The target was 3-oxoacyl-[acyl-carrier-protein] reductase from Moniliophthora roreri.

Target sequence: MSESGIALVTGAGQGIGRAIAIQLARDGFDVALNDIPLNSDKLNAVCEEVKSIGRKSAMFLGDVSAEEDVKAMVEGVVKEWGELNVMVANAGIAKYAPITESTPPTLPLFYLPRR

Starting nanobody (VHH): QVQLQESGGGLVQAGGSLRLSCAASGYISSIYLVGWYRQAPGKEREFVAAITTIGRTYYADSVKGRFTISRDNAKNTVYLQMNSLKPEDTAVYYCAAYVYSPEKPSYWGQGTQVTVSS

The predicted pose of the binder on its target:
């Protein structure tokens, strides 16, 4: 369904994370958006902005400082979206996500943040 | 596909306590987080507290130490224990459930009124 794949951006409710999420949407990614629950309203606004560009988006609330929370979030995105090609970490650490058989190659992950 | 029913609101004196409940039904296995939000007249809705399926909790600074969120998995119910209530806690309190769906990521209850008299 996505033209470029599926991206997950952490810390996406504001600042650099928001800017990256919007640019990925313009580049043809469907964009999963993560932030902590305190920022849920800001994150929802970014989610609607990605949708207004014409891409799919959804909110995934949680703190990415704990490995177990990151793992649960990635598993949830893959289960509901079918794959995850790019993960962008707000704290400047990226990691590569696996490619499913039904989707294009993964772009490099840049950061996996600690908050 | 998820239905939420809040209960437990009411009128209470400052310094008092209330416990709100959020009972979930429907496709509840897809829920990864339940949160409480509140909206006072003329103000924007604000986050209060949330709990994940793995038990991690989150609180707004304004309620830390006074409010406690918990869940009873057997009853599919999330509770918000509100102690040391202040007049500024007066609001409609909403329960929200979040799922990993790109089509509909959240479900909301109709709200329950909490009024704290001074």
């Amino acid at each position: 369904m996505s033209e470029s794949g599926i991206a997950l951006v952490t810390g996406a409710g504001q600042g650099i994370g928001r800017a990256i999420a919007i640019q990925l949407a313009r580049d043809g990614f469907d964009v999963a958006l993560n932030d902590i629950p305190l920022n849920s309203d800001k994150l929802n606004a970014v989610c609607e902005e990605v949708k207004s560009i014409g891409r799919k988006s959804a909110m995934f609330l949680g703190d990415v400082s704990a490995e177990e929370d990151v793992k649960a979030m990635v598993e949830g995105v893959v289960k509901e979206w079918g794959e995850l090609n790019v993960m962008v970490a707000n704290a400047g650490i990226a990691k590569y996500a696996p490619i499913t058989e039904s989707t294009p190659p993964t772009l490099p992950l840049f950061y996996l943040p600690r908050r | 596909q998820v239905q939420l029913q809040e209960s437990g609101g009411g009128l209470v004196q400052a310094g008092g306590s209330l416990r709100l409940s959020c009972a979930a039904s429907g496709y509840i296995s897809s829920i990864y987080l339940v949160g409480w939000y509140r909206q006072a007249p003329g103000k924007e809705r604000e986050f209060v507290a949330a709990i994940t399926t793995i038990g991690r909790t989150y609180y707004a600074d304004s309620v830390k130490g006074r409010f406690t969120i918990s869940r009873d998995n057997a009853k599919n119910t999330v509770y918000l224990q509100m102690n040391s209530l202040k007049p500024e806690d007066t609001a409609v309190y909403y329960c929200a459930a979040y799922v990993y769906s790109p089509e509909k990521p959240s479900y909301w209850g109709q709200g329950t009124q909490v009024t704290v008299s001074s």

All structures and outcomes here were predicted by computation, and none was measured in an experiment.

The first variant combined Y98F and P102T in CDR3, and it ranked about level with the starting design. Binder residue 98 lay against target M59 and L61 with or without its hydroxyl. Binder T102 kept the proline's contact with target W81 and added a backbone hydrogen bond to target E80, but binder Y100 lost its packing against that glutamate. Gain and loss may have cancelled, and neither mutation was kept.

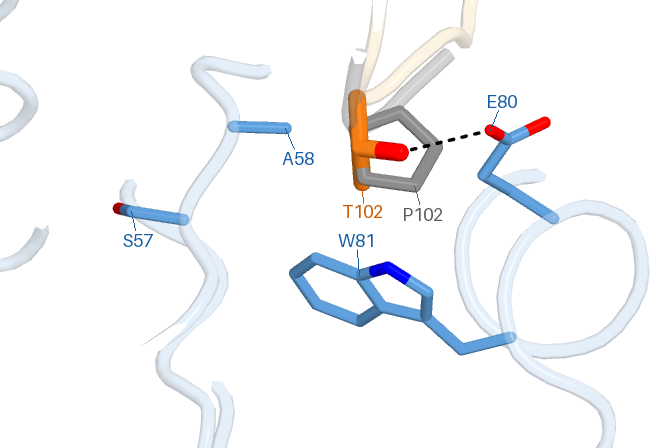
P102T near target E80 and W81, with the old side chain in gray, the new one in orange and target residues in blue. Only one of the repeated predictions is pictured each time, with dashes for its possible hydrogen bonds; the text goes by what most predictions agree on, which may be fewer bonds.

With Y58F in CDR2 and P105Y in CDR3, predicted affinity increased. Binder P105 had only grazed target M59, whereas the tyrosine packed against target C47, A58 and M59 and hydrogen-bonded to target N44. Binder F58 stayed on target P37 and D63, giving up the hydroxyl's bond to the D63 backbone. A large ring covering a mostly nonpolar patch is a plausible source of the gain, although the mutations were not separated here. Both were carried forward.

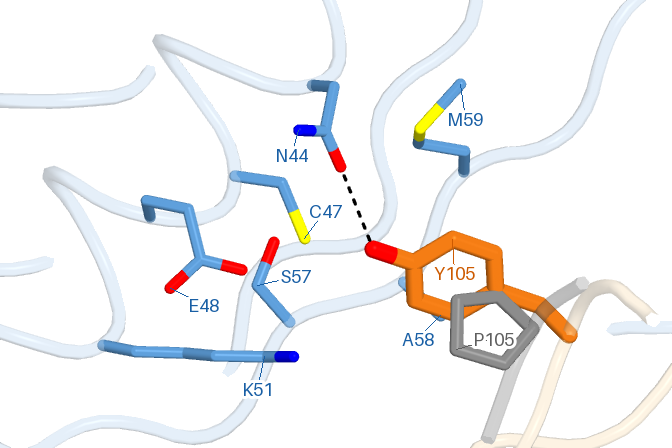
P105Y with target N44, C47, A58 and M59.

Next came T52M in CDR2 together with Y98F, and the modelled interface improved. Binder T52 had made no lasting contact, while the longer, flexible methionine reached target G62 and D69. Binder Y98 had been resting on target L61 alone in this background, and F98 engaged target M59 too. Binder Y100 also gained a backbone hydrogen bond to target W81. Since Y98F had earlier been part of a neutral pair, its share of the credit is uncertain. This variant became the best design so far.

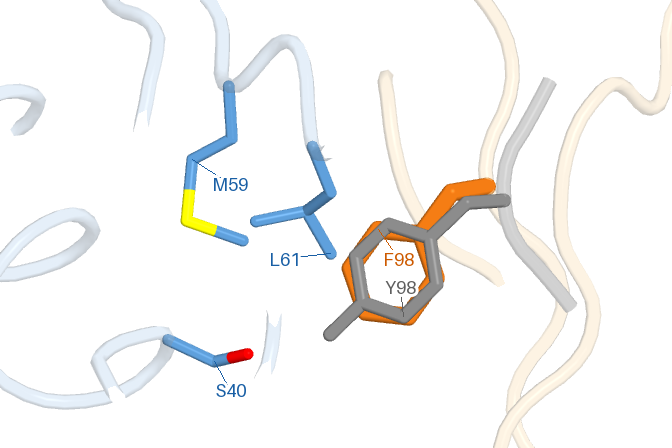
Y98F beside target S40, M59 and L61.

The single CDR2 mutation R56Y ranked far lower than the best design so far and was discarded. Binder R56 had packed against target D69 and formed a salt bridge with it. The variant could not be placed reliably on the target, so there were no new contacts to interpret. Tyrosine cannot supply the positive charge that suits an aspartate, which makes the missing ion pair a likely cause.

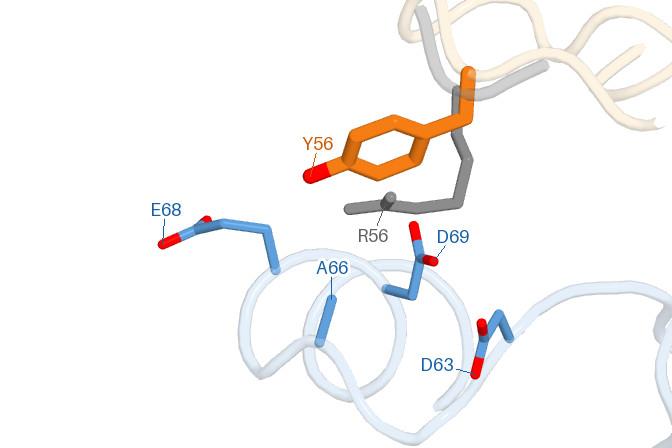
R56Y with target D63, A66, E68 and D69.

Y32D in CDR1 plus Y105D in CDR3 was strongly disfavored by the calculation. Binder Y32 had hydrogen-bonded to the backbone of target M59 and L61 while packing against target F60 and L61, and the aspartate hardly reached L61. Binder D105 kept target A58 and found the M59 backbone, but lost the bond to target N44 and the packing on C47 and M59. Binder Y100 also left target M73. Short, charged side chains are costly to bury and probably made poor substitutes for rings along this hydrophobic strand.

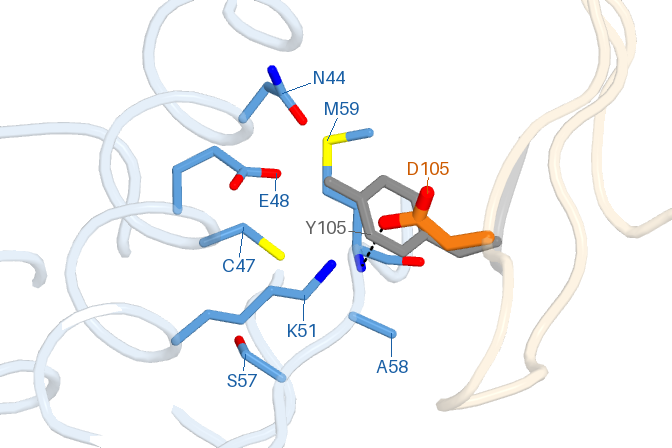
Y105D among target N44, C47, A58 and M59.

When F58D in CDR2 was paired with E103D in CDR3, predicted affinity decreased. Binder F58 had covered target P37, G62 and D63, but the aspartate retained only a faint contact with P37. Binder residue 103 went from brushing target K56 to a main-chain hydrogen bond with target S57. Elsewhere, binder Y100 traded its bond to target W81 for one to the target A72 backbone, and binder Y105 lost its bond to target N44. The new bonds apparently did not repay the losses, and the pair was dropped.

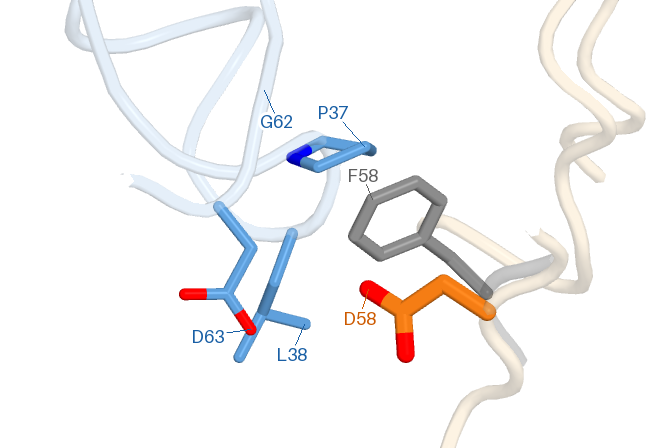
F58D next to target P37, L38, G62 and D63.

S29D in CDR1, again with E103D, left the ranking essentially unchanged. Binder residue 29 had no persistent contact as either serine or aspartate, and shortening residue 103 removed only a marginal touch on target K56. Neither mutation was kept, but the tolerance of E103D here suggests that F58D was the main liability in the previous variant.

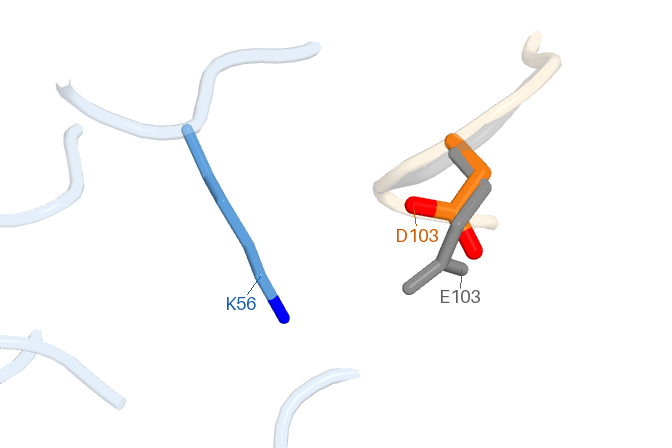
E103D and target K56.

A variant carrying F98Y and Y105E in CDR3 was expected to be a much weaker binder. Binder E105 formed a salt bridge with target K51 and still touched target A58, but the tyrosine's contacts with target N44, C47 and M59 were gone. Binder Y98 also lost target M59, keeping L61. Farther away, binder F58 gained target I36, while binder Y37 and I54 lost packing on target S40 and E68, and binder Y100 lost its bond to target W81. An ion pair seems to have been too little compensation for uncovering the target's methionine, though the blame cannot be divided between the mutations.

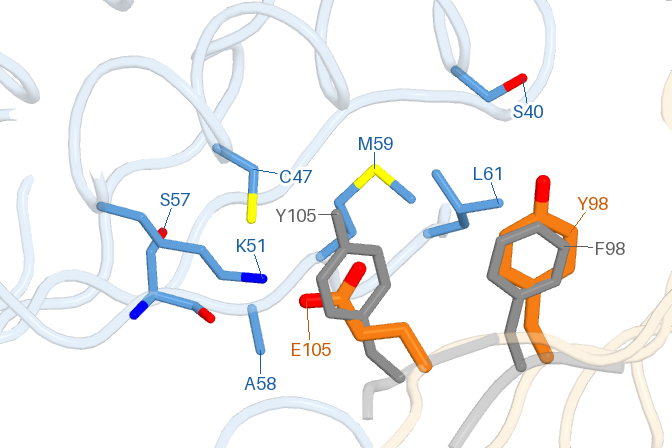
Y105E and F98Y with target C47, K51, A58, M59 and L61.

With R56Q and Y59F in CDR2, the modelled interface deteriorated. Binder residue 59 only skimmed target L38 in either form. Binder Q56, however, lost both the salt bridge and the packing with target D69 and merely grazed target D63. Contacts from binder I54, F58 and Y100 to target E68, G62 and W81, respectively, also disappeared. Together with R56Y, this suggests that position 56 needed arginine's charge and reach, and that a neutral polar group was not enough.

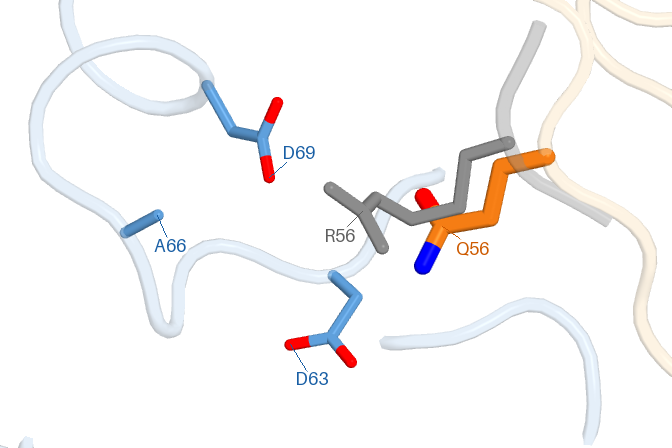
R56Q near target D63, A66 and D69.

L33R in CDR1 with I54F in CDR2 ranked far lower. Binder L33 had sat against target L61, and binder I54 against target E68 and D69. No dependable pose emerged for the variant, so its contacts cannot explain the result. Putting a charge against the target's leucine is a reasonable suspect, but a poor fit of the phenylalanine is also possible.

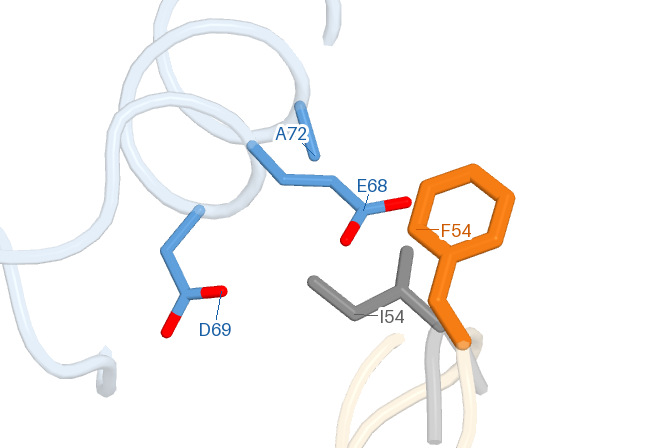
I54F, laid onto the earlier design's pose, with target E68, D69 and A72.

Between a variant with I54W in CDR2 and Y100R in CDR3 and the best design so far, the calculation had no clear preference. Binder W54 kept target E68 and D69, added target A72 and hydrogen-bonded to D69. Binder R100 packed against target F60 and A72, giving up the tyrosine's contacts with target M73, G76, E80 and W81. Among other shifts, binder R56 gained a salt bridge to target D63, while binder Y37, A50 and F58 each lost some packing. Gains in CDR2 may have offset losses in CDR3, and the pair was not adopted.

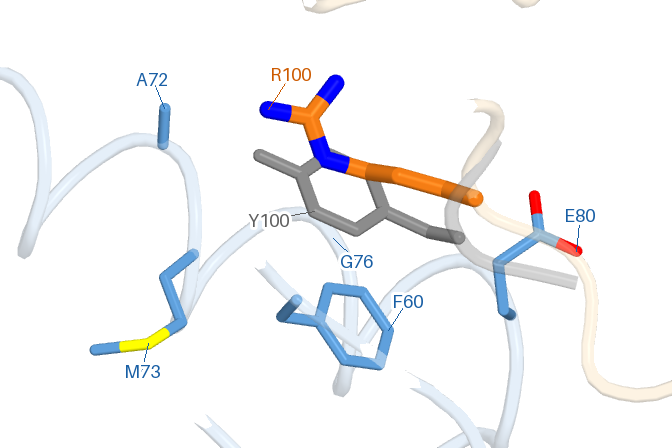
Y100R among target F60, A72, M73, G76 and E80.

V99Y alone, in CDR3, increased predicted affinity by a large margin. Its own contacts do not explain this, because valine and tyrosine both only brushed target M59. The changes appeared nearby, where binder Y100 gained packing on target A72 and binder P102 on target K56. The larger side chain may have supported a loop shape that presented these neighbors better. The mutation was carried forward into the new best design so far.

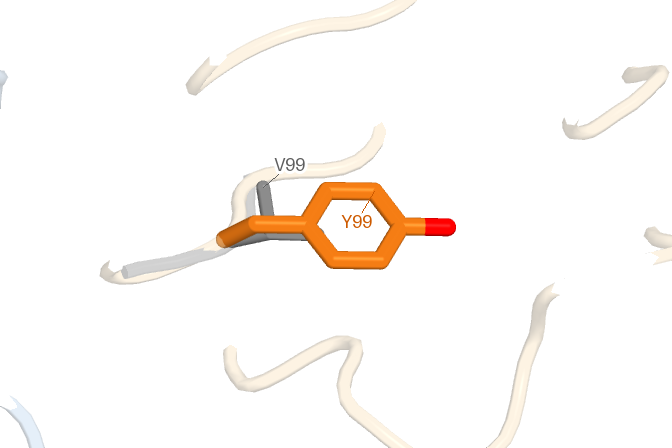
V99Y, with no target residue close enough to be drawn.

Combining I54R and F58L in CDR2 gave a variant expected to be a weaker binder. Binder R54 formed a salt bridge with target E75 but abandoned the isoleucine's packing on target E68 and D69. Binder L58 scarcely reached target P37 and D63, where the flat ring had lain closely. Binder R56 gained target A66 and binder Y105 bonded to target E48, while binder P102 lost target E80. As with Y105E, a new salt bridge apparently failed to make up for lost packing.

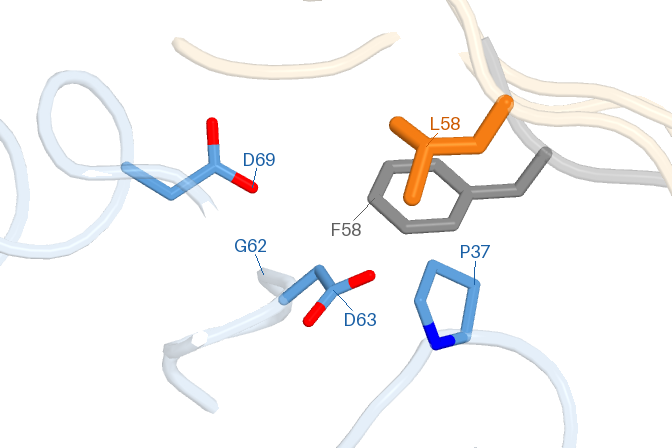
F58L beside target P37, G62, D63 and D69.

With Y100L in CDR3, the modelled interface deteriorated sharply. The leucine preserved packing on target F60, G76 and E80 and the backbone bond to target W81, but no longer reached target A72 and M73. The effects spread: binder Y32 lost its bond to the target M59 backbone, binder I54 moved from target D69 to A72, and binder P102 lost target E80, although binder Y105 gained a bond to target E48. Hydrophobicity alone seems insufficient here, probably because leucine was too short to fill the space between the target's strand and helix.

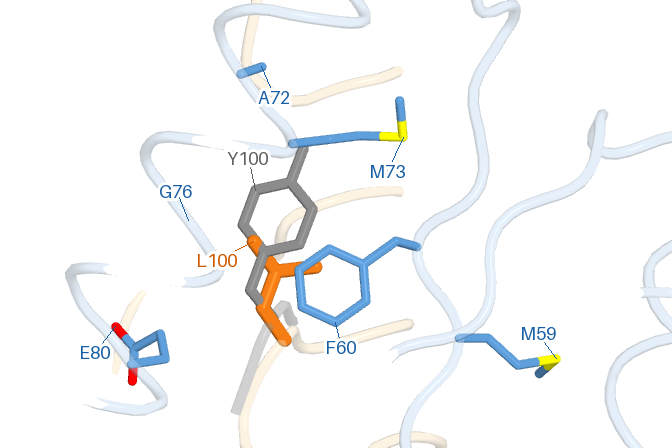
Y100L with target F60, A72, M73, G76 and E80.

I54G in CDR2 was disfavored by the calculation. Removing the side chain erased its packing on target E68 and D69. Binder Y32 also lost target F60 and its bond to the target M59 backbone, and binder F58 lost target G62. The isoleucine probably contributed both surface and stiffness, since glycine lets a loop move more freely. Even acidic residues offer carbon atoms to pack against.

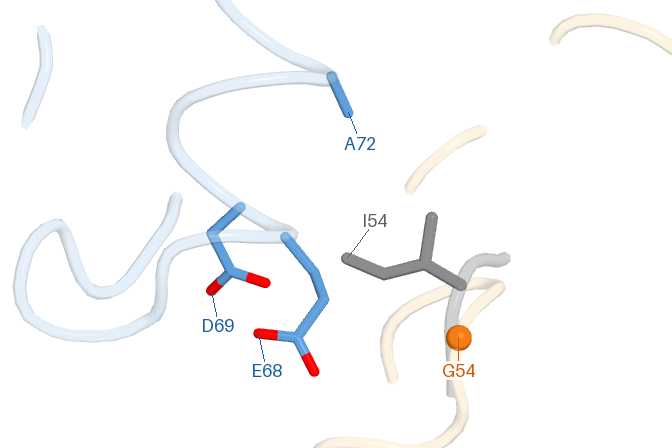
I54G near target E68, D69 and A72.

The CDR3 pair P102T and Y105S ranked lower. Binder T102 held on to target K56 and W81 but not E80. Binder S105 touched only target A58, whereas the tyrosine had also packed on target C47, S57 and M59 and bonded to N44. The salt bridge from binder E103 to target K56 disappeared, as did the contact of binder Y100 with target A72. Serine's hydroxyl presumably could not stand in for one carried on a long ring, though losing the proline may also have mattered.

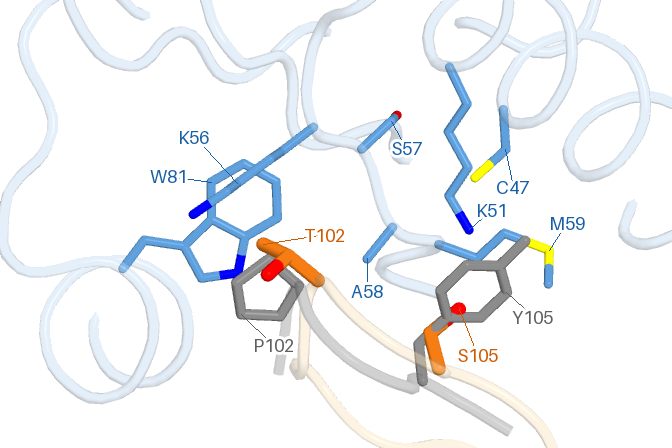
P102T and Y105S with target C47, K56, A58, M59 and W81.

For F58Y in CDR2 with P102T in CDR3, predicted affinity decreased steeply. Binder Y58 hydrogen-bonded to target D69 and the D63 backbone and stayed on P37 and D63, but lost target G62. Binder T102 kept only target W81, dropping K56 and E80. Binder Y100 lost target E80 and its bond to target W81, and binder Y32 lost target F60. Extra hydrogen bonds apparently did not outweigh the looser packing, although neither mutation can be blamed alone.

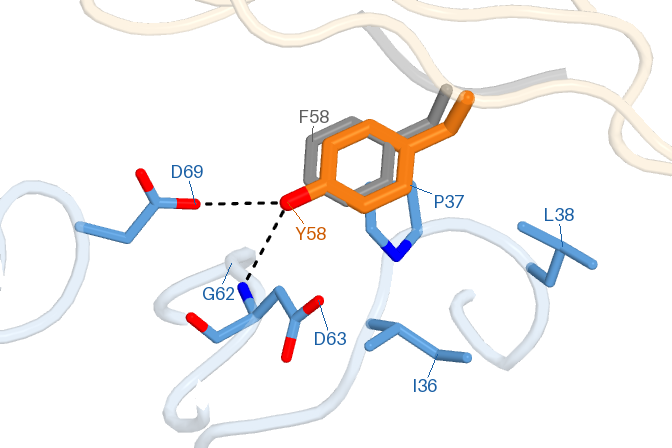
F58Y beside target P37, G62, D63 and D69.

The best design overall was therefore the one produced by V99Y, carrying T52M, Y58F, Y98F, V99Y and P105Y. It ranked far higher than the starting nanobody, and its interface was predicted with confidence.

Final sequence: QVQLQESGGGLVQAGGSLRLSCAASGYISSIYLVGWYRQAPGKEREFVAAIMTIGRTFYADSVKGRFTISRDNAKNTVYLQMNSLKPEDTAVYYCAAFYYSPEKYSYWGQGTQVTVSS

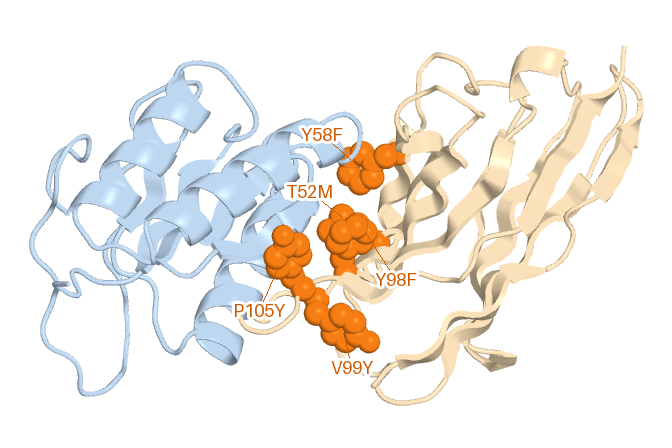
The whole final complex, with the target in pale blue, the binder in pale orange and the side chains that differ from the start as orange spheres.

The predictions favored a binder that covered the target's strand from S57 to L61 with aromatic and nonpolar side chains. On the binder, that meant Y32 bonding to the strand's backbone, L33 and F98 packing against it, Y105 reaching across to target N44, and Y100 spanning from target F60 to the neighboring helix. Tyrosine was also favored at binder position 99, apparently indirectly, and the best design retained P102 and E103 against target K56.

In CDR2, the calculation favored arginine at 56 to pair with target D69, a bulky hydrophobic residue at 54 with methionine nearby at 52, and phenylalanine at 58 over target P37, G62 and D63. Binder Y37, R45, F47 and A50 held the target's P37 to D41 stretch but were never varied. The changes to avoid, by these predictions, were removing the charge at binder position 56, shrinking 54 or 100, and putting small or acidic residues in place of the rings at 32, 58 and 105. New salt bridges and hydrogen bonds generally did not raise the ranking when they came at the expense of packing.